# Fitting a minibinder to a DUF4406 domain

A phenylalanine on a loop of the target, a DUF4406 domain-containing protein, was the landmark of this site. Several side chains from the first helix of an 81-residue minibinder gathered around its ring.

Target sequence: MSRLYVSGPVTGRDNRNLDAFQSAQRALVDAGHTAIIPHQIVPLSATHEKAMRACINDLTWWMGGFAYDGVALLEGWEASDGACLERAVAVACGIPCKTVGEWLEEVRDDRGDGAVAPQLLPS

Starting binder: MSEKEEMIDGFIKKAIKFLIYPKLQKSDSEEAMKEFFEEIYRKVDEEFGLEKFSEKEREKVRKMIKKNLKEAREIVRELRQ

Co-folded model of the target and the binder:
Amino acid sequence: MSRLYVSGPVTGRDNRNLDAFQSAQRALVDAGHTAIIPHQIVPLSATHEKAMRACINDLTWWMGGFAYDGVALLEGWEASDGACLERAVAVACGIPCKTVGEWLEEVRDDRGDGAVAPQLLPS
Amino acid sequence: MSEKEEMIDGFIKKAIKFLIYPKLQKSDSEEAMKEFFEEIYRKVDEEFGLEKFSEKEREKVRKMIKKNLKEAREIVRELRQ
């Protein structure tokens, strides 16, 4: 189980890309992780700059036992300036960054949680 | 806000995200909100030792928790759409 920050494109997408973020969050939670999306950190009305400050502050929070174990990179993150910045910050802080799919593949062995992890995805 | 207060506020925000949001999805009744308050207060006490704080400091912590829970409820309502 890992506590994950989901990073991906928000600005310029319909409804701040909420459907994609929530789908990723549900998948990660079903796999046994904790997953936080930016929409849970700032209200819809926040300016872009305020949202970026709040998310970076949350991502880098390390004290008190609620630090993130990783960043889950959502589809489209490569083209998002905010997500690329968050990834760079996470890397600088020693926080592992993987795609959502990679985190889903990291689920423990086949202990009967068959929705995701025990599927050996053909490669 | 003092450095200590900033730490406590940040801890409250994180505790709510990790512990309370799933529960808020199910209920935001007054009874549920009181239970969330007590859970977060207990977590803050465990981390910071609120028994060692003055009563004025503890009251400020209570206000911080209430404010953050109210904000969290609003966010959950927005995300239900």

That phenylalanine was target F66. Binder helix 1 also reached target I36, D58, W61 and M63, while helix 3 lay against target L18, H39, Q40 and L44. All structures and effects on binding described here were computed, not measured. Each step made one or more swaps in the template, meaning the best design up to that point.

## 1. I75→N

Binder I75, on helix 3, rested against target Q40. With asparagine there, predicted affinity increased, and the variant became the template. N75 formed a hydrogen bond to the backbone of target H39, and binder Q81 gained one to target D19. An amide probably suited this polar spot because it could pair with backbone atoms, as a hydrocarbon could not.

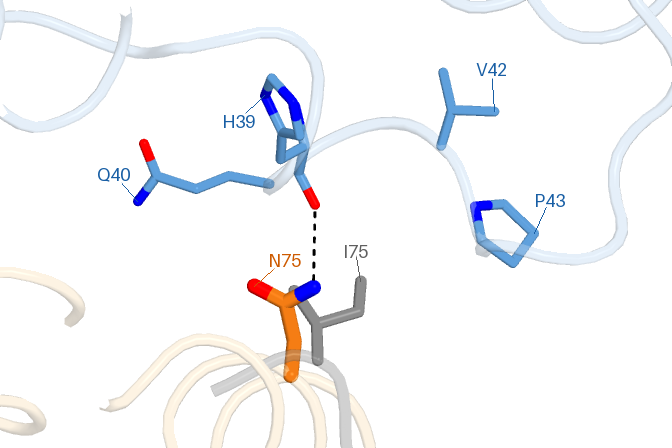
Binder I75→N near target H39, Q40, V42 and P43, with the old side chain gray, the new one orange and target residues blue. These views use one predicted model apiece and draw its polar contacts as dashes; the description keeps to bonds found in a majority of the models.

## 2. K17→E

On helix 1, binder K17 touched target I36 and I41 and formed a salt bridge with target D58. Reversing its charge was predicted to boost binding, and E17 was carried forward.

The glutamate stayed against target I36 and hydrogen-bonded to target Y68, although it put a like charge near D58. Binder Q81 lost its recent hydrogen bond, and binder F18 lost touch with target T34. The bond to Y68 may have outweighed these costs, since salt bridges open to water often contribute little.

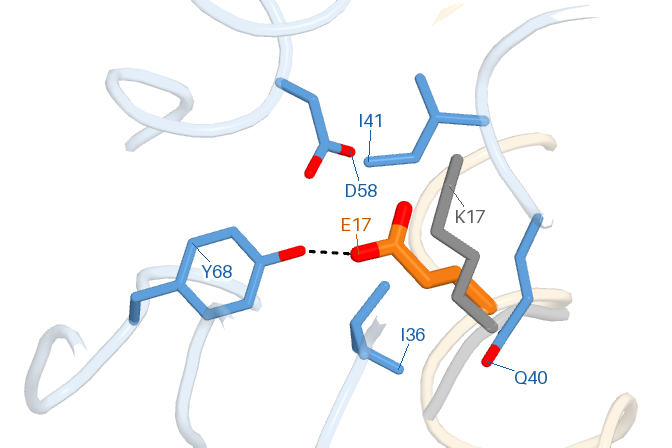
Binder K17→E among target I36, Q40, I41, D58 and Y68.

## 3. Y21→F

Binder Y21 leaned on target Q40 from helix 1. When its hydroxyl was removed, predicted affinity decreased, so tyrosine stayed. F21 still met Q40, and binder N75 gained a hydrogen bond to that residue's backbone. These contacts did not explain the loss.

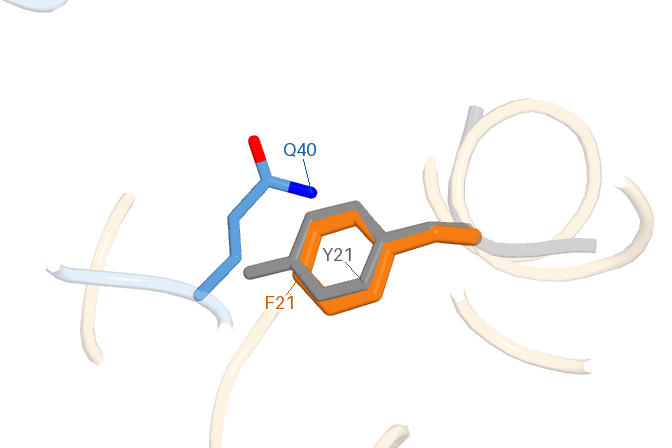
Binder Y21→F beside target Q40.

## 4. F18→W and L79→Y

Binder F18, on helix 1, nestled among target R3, I36, F66, A67 and Y68, while binder L79, on helix 3, met target L18 and H39. Enlarging both was predicted to be severely damaging, and the template stood.

W18 kept the same neighbors. Y79 held target H39 but exchanged target L18 for L44, which binder E78 now also touched. Either ring may have been too bulky for its place, but the paired swaps left the cause open.

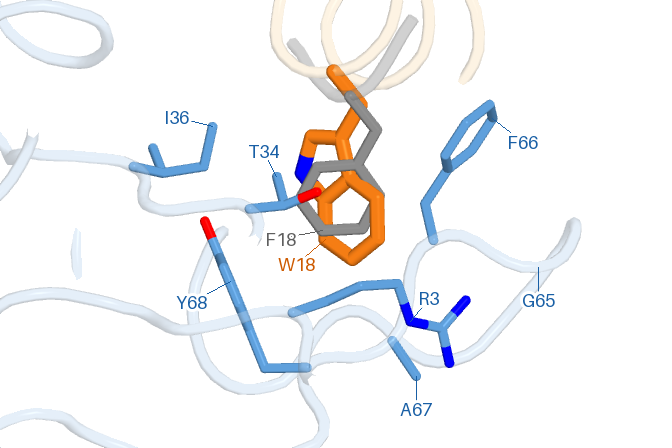
Binder F18→W among target R3, T34, I36, F66, A67 and Y68.

## 5. E47→G and L79→A

Binder E47, on helix 2, lay against target M63, and binder L79 against target L18 and H39. Predicted affinity fell sharply with the two small replacements, and neither was kept. No reliable bound arrangement emerged. Glycine may have loosened helix 2, and alanine may have been too short to cover leucine's patch.

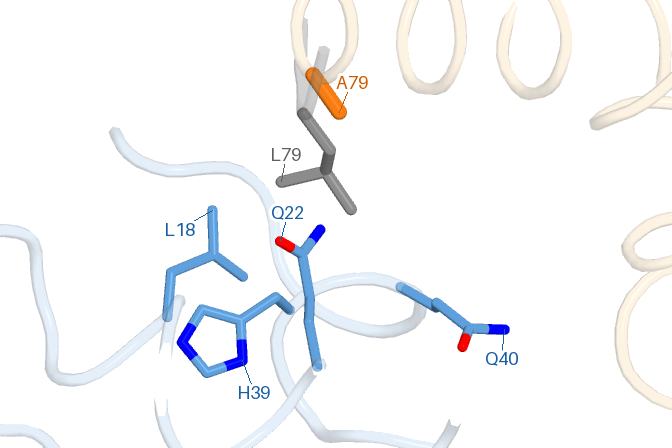
Binder L79→A, laid onto the earlier design's pose, near target L18, Q22, H39 and Q40.

## 6. L79→M

Here binder L79, the partner of target L18 and H39, alone became methionine. The swap was predicted to diminish binding and was dropped. M79 retained target H39 but lost target L18, suggesting that leucine's branched shape fitted better than a flexible chain of similar hydrophobicity.

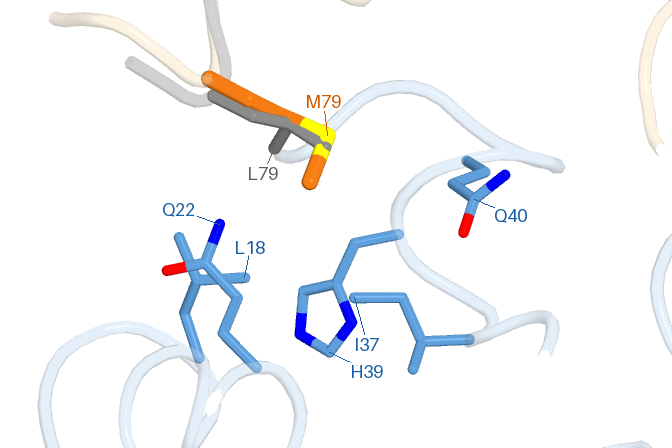
Binder L79→M near target L18, Q22, I37, H39 and Q40.

## 7. G10→R

Binder G10, on helix 1, only grazed target W61. Arginine brought a large decrease in predicted affinity, so glycine remained. The variant could not be placed on the target with confidence. A long, charged side chain plausibly found no room beside the tryptophan ring.

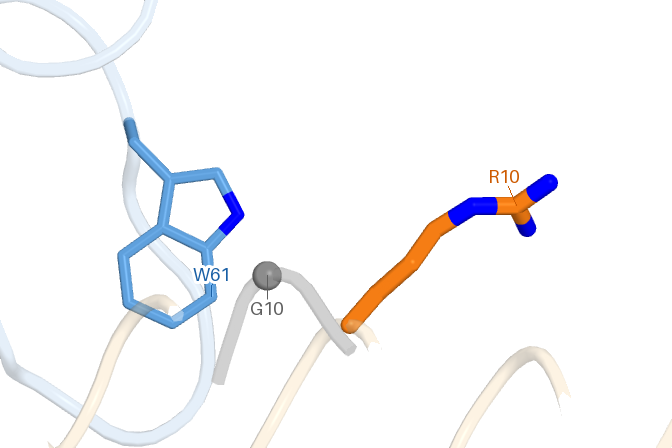
Binder G10→R beside target W61.

## 8. F11→L

In the template, binder F11 on helix 1 contacted target M63 and F66. Leucine was predicted to be tolerated, with no clear change, and the template kept F11. L11 touched only F66, while binder K43 gained contact with target G64 and F66, including a hydrogen bond to the G64 backbone. Those additions may have offset the loss of the ring.

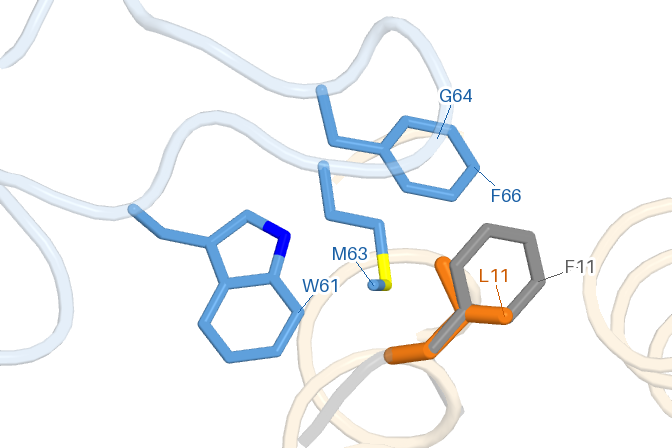
Binder F11→L near target W61, M63, G64 and F66.

## 9. A15→L and E17→R

Binder A15, on helix 1, sat against target F66, and binder E17 touched target I36 and bonded to Y68. Together the swaps were predicted to diminish binding greatly, and both were discarded.

The modelled complex was too uncertain to show contacts. Leucine may have crowded F66, or arginine may have forfeited the bond to Y68. Restoring a positive charge near target D58 did not rescue the pair.

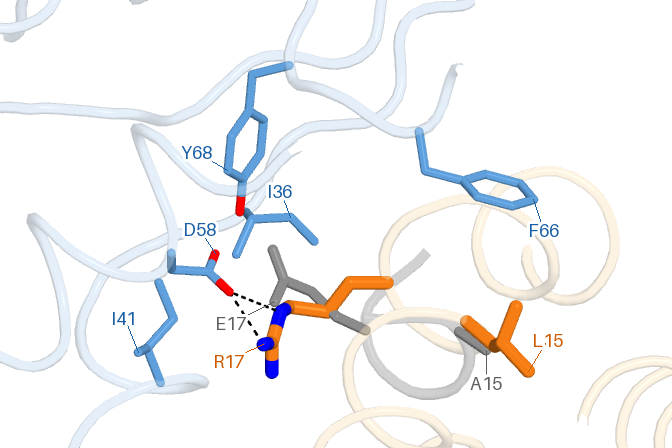
Binder A15→L and E17→R with target I36, I41, D58, F66 and Y68.

## 10. F48→W, N75→F and L79→H

Binder F48, on helix 2, touched target M63. Binder N75 bonded to the target H39 backbone, and binder L79 met target L18 and H39. The combination was predicted to be highly damaging and was set aside.

W48 still reached M63. F75 lay against target H39 and Q40 without the hydrogen bond, and H79 kept only target L18. The helix 3 losses offered a likely reason, though no swap was isolated.

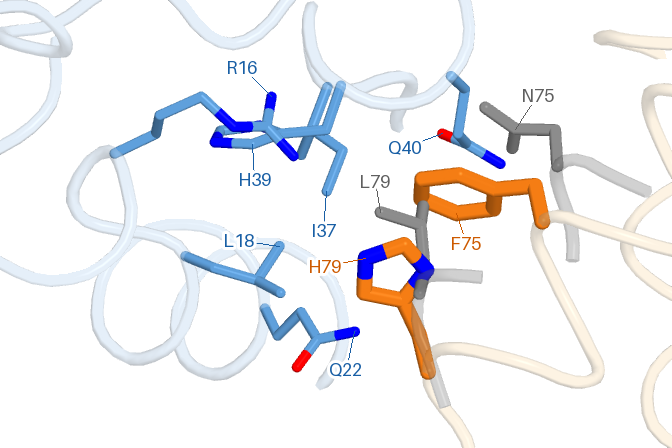
Binder N75→F and L79→H near target L18, Q22, H39 and Q40.

## 11. F18→E

The ring of binder F18 lay amid target R3, I36, F66, A67 and Y68. With glutamate, predicted affinity decreased steeply, and the template was unchanged.

E18 formed a salt bridge with target R3 and still touched F66, but let go of I36, A67 and Y68. Hydrogen bonds from binder K14 to the target F66 backbone and from binder E17 to target Y68 also vanished. A charge pair apparently could not replace a ring in this largely nonpolar site.

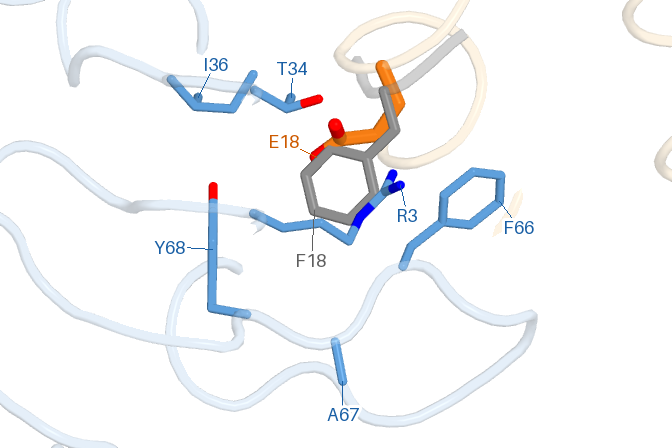
Binder F18→E among target R3, T34, I36, F66, A67 and Y68.

## 12. K13→F, L19→E and E47→Y

On helix 1, binder K13 had no lasting partner on the target, and binder L19 touched target F66. Binder E47 met target M63. The three swaps were predicted to be advantageous, and all entered the template.

F13 reached target I41, E19 stayed against F66, and Y47 covered target M63 and G64. The new rings probably buried more surface, but the gain belonged to the group as a whole.

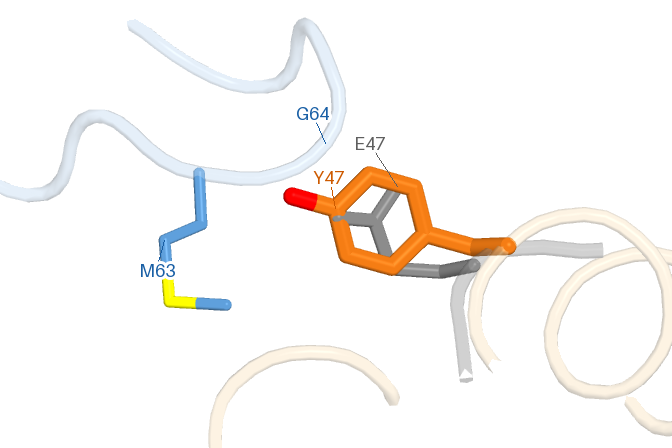
Binder E47→Y beside target M63 and G64.

## 13. Y21→L

Binder Y21 still rested on target Q40. Leucine left predicted affinity about the same and was not adopted. L21 also contacted Q40. Because leucine has no hydroxyl either, a simple need for that group could not account for the phenylalanine result in step 3, although the template had since changed.

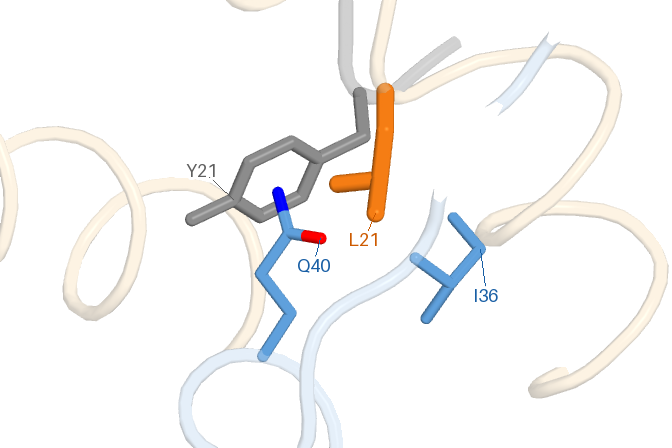
Binder Y21→L near target I36 and Q40.

## 14. F18→L, N75→S and L79→Q

Binder F18 occupied its site between target I36 and F66, binder N75 bonded to target H39 and touched Q40, and binder L79 met target L18 and H39. A large drop in predicted affinity ruled this set out.

The new leucine lost target I36, while S75 and Q79 merely brushed the target. Binder K14 lost its bond to the target F66 backbone, though binder F11 picked up target M63 and binder K43 picked up F66. Thinner contact on both helices 1 and 3 probably drove the decline.

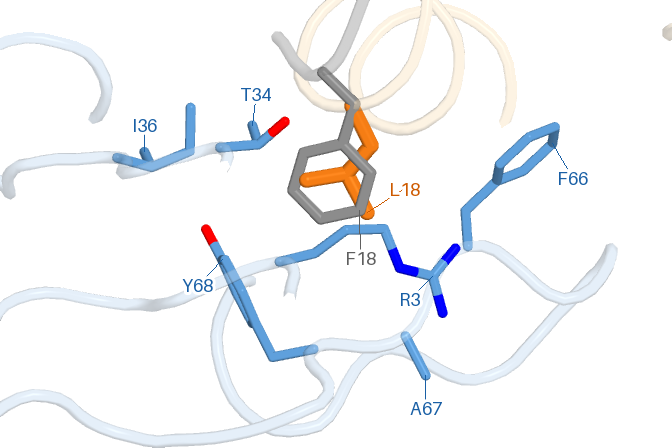
Binder F18→L among target R3, T34, I36, F66, A67 and Y68.

## 15. K43→F

Binder K43, on helix 2, made only glancing contact with target F66. Phenylalanine was predicted to be tolerated without benefit, so lysine stayed. F43 settled against F66 and the backbone of binder L79 bonded to target Q22, but binder K14 lost its bond to the F66 backbone. Gains and losses may have cancelled.

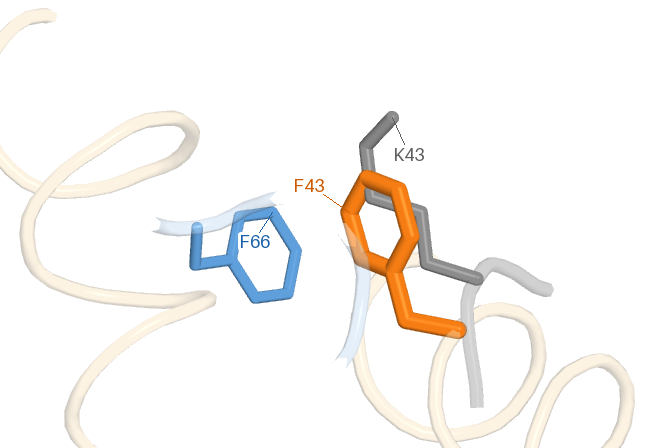
Binder K43→F beside target F66.

## 16. K14→M, A15→L and Y47→F

Binder K14, on helix 1, formed a salt bridge with target D58, bonded to the backbones of target D58 and F66, and lay along W61 and F66. Binder A15 touched target F66, and binder Y47 covered target M63 and G64. These swaps were predicted to diminish binding drastically, and none was retained.

No trustworthy placement of the binder resulted. Methionine could not supply lysine's polar bonds, but A15→L was shared with step 9, so crowding of F66 was also plausible.

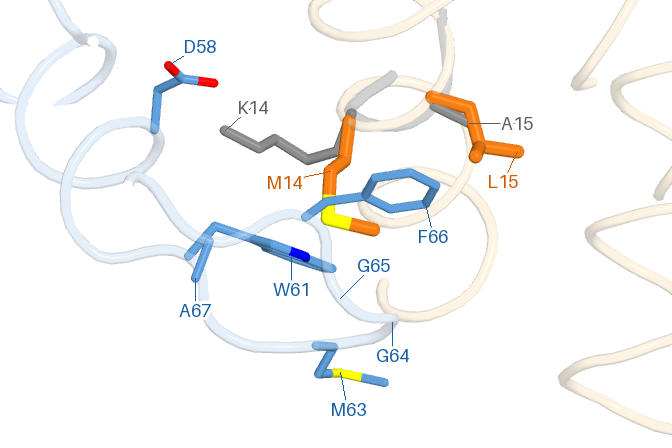
Binder K14→M and A15→L, laid onto the earlier design's pose, near target D58, W61, M63 and F66.

## 17. M33→L and E78→L

Neither binder M33, on helix 2, nor binder E78, on helix 3, consistently touched the target in the template. Predicted affinity increased with the two leucines, and both were carried forward.

L78 met target L44, and the backbone of binder L79 gained a hydrogen bond to target Q22. Hydrophobic pairing with L44 was the likeliest reason, although L33, still without a target partner, could have acted through the binder's fold.

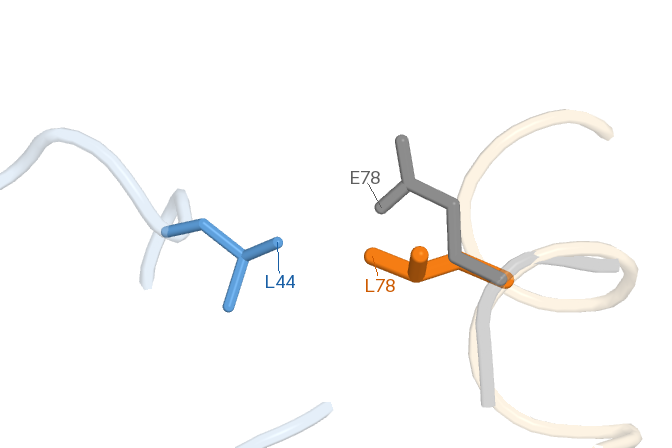
Binder E78→L beside target L44.

## 18. N75→H

Binder N75 held its hydrogen bond to the target H39 backbone. Histidine was predicted to be very damaging, and asparagine remained. H75 leaned on target Q40 and bonded to that residue's backbone instead. The compact amide's fit to H39 probably mattered, though the shift hardly explained so large a loss.

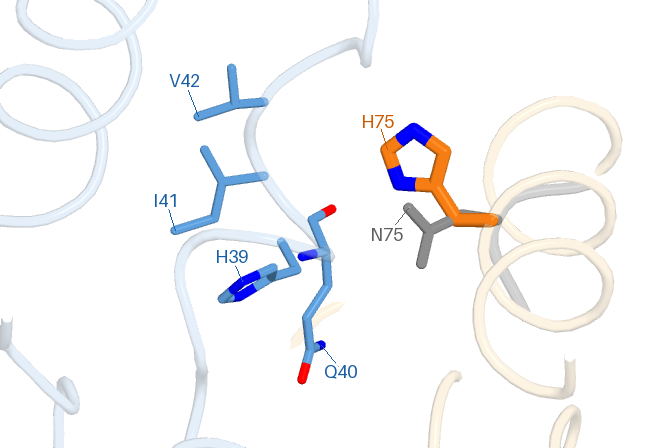
Binder N75→H near target H39, Q40, I41 and V42.

## What this target wants from a binder

The best design was the template from step 17, with predicted affinity far above that of the start. It carried K13→F, K17→E, L19→E, M33→L, E47→Y, I75→N and E78→L.

Final binder: MSEKEEMIDGFIFKAIEFEIYPKLQKSDSEEALKEFFEEIYRKVDEYFGLEKFSEKEREKVRKMIKKNLKEARENVRLLRQ

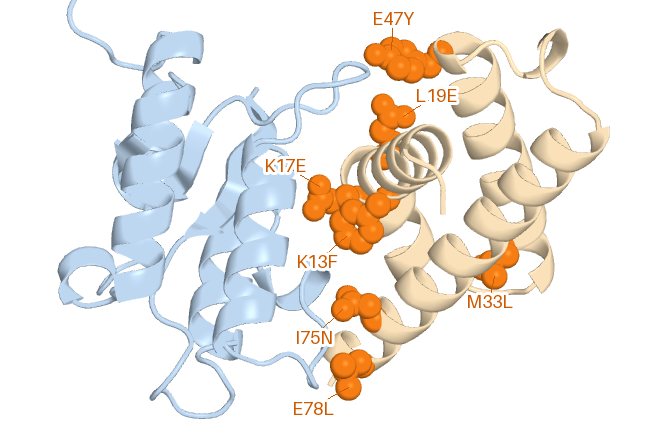
The final complex, with the target pale blue, the binder pale orange and side chains that differ from the start as orange spheres.

On binder helix 1, the predictions favored phenylalanine at 18, amid target R3, I36, F66, A67 and Y68, and glutamate at 17, within reach of target Y68. They also favored glycine over arginine at 10. Lysine at 14, paired with target D58, and a small residue at 15 appeared valuable, though neither was changed alone.

On binder helix 3, they favored asparagine at 75 for the target H39 backbone and leucine at 79 against target L18 and H39. Aromatic rings at binder 13 and 47 and leucine at 78 covered target I41, M63 and L44 respectively, each as part of a favorable group of swaps. Binder positions 11 and 21 tolerated leucine, and 43 tolerated phenylalanine.

The predictions disfavored glutamate at binder 18, phenylalanine at 21, histidine at 75 and methionine at 79, and they suggested avoiding bulk at 10 and 15. Above all, they argued against giving up a close nonpolar fit in exchange for a salt bridge.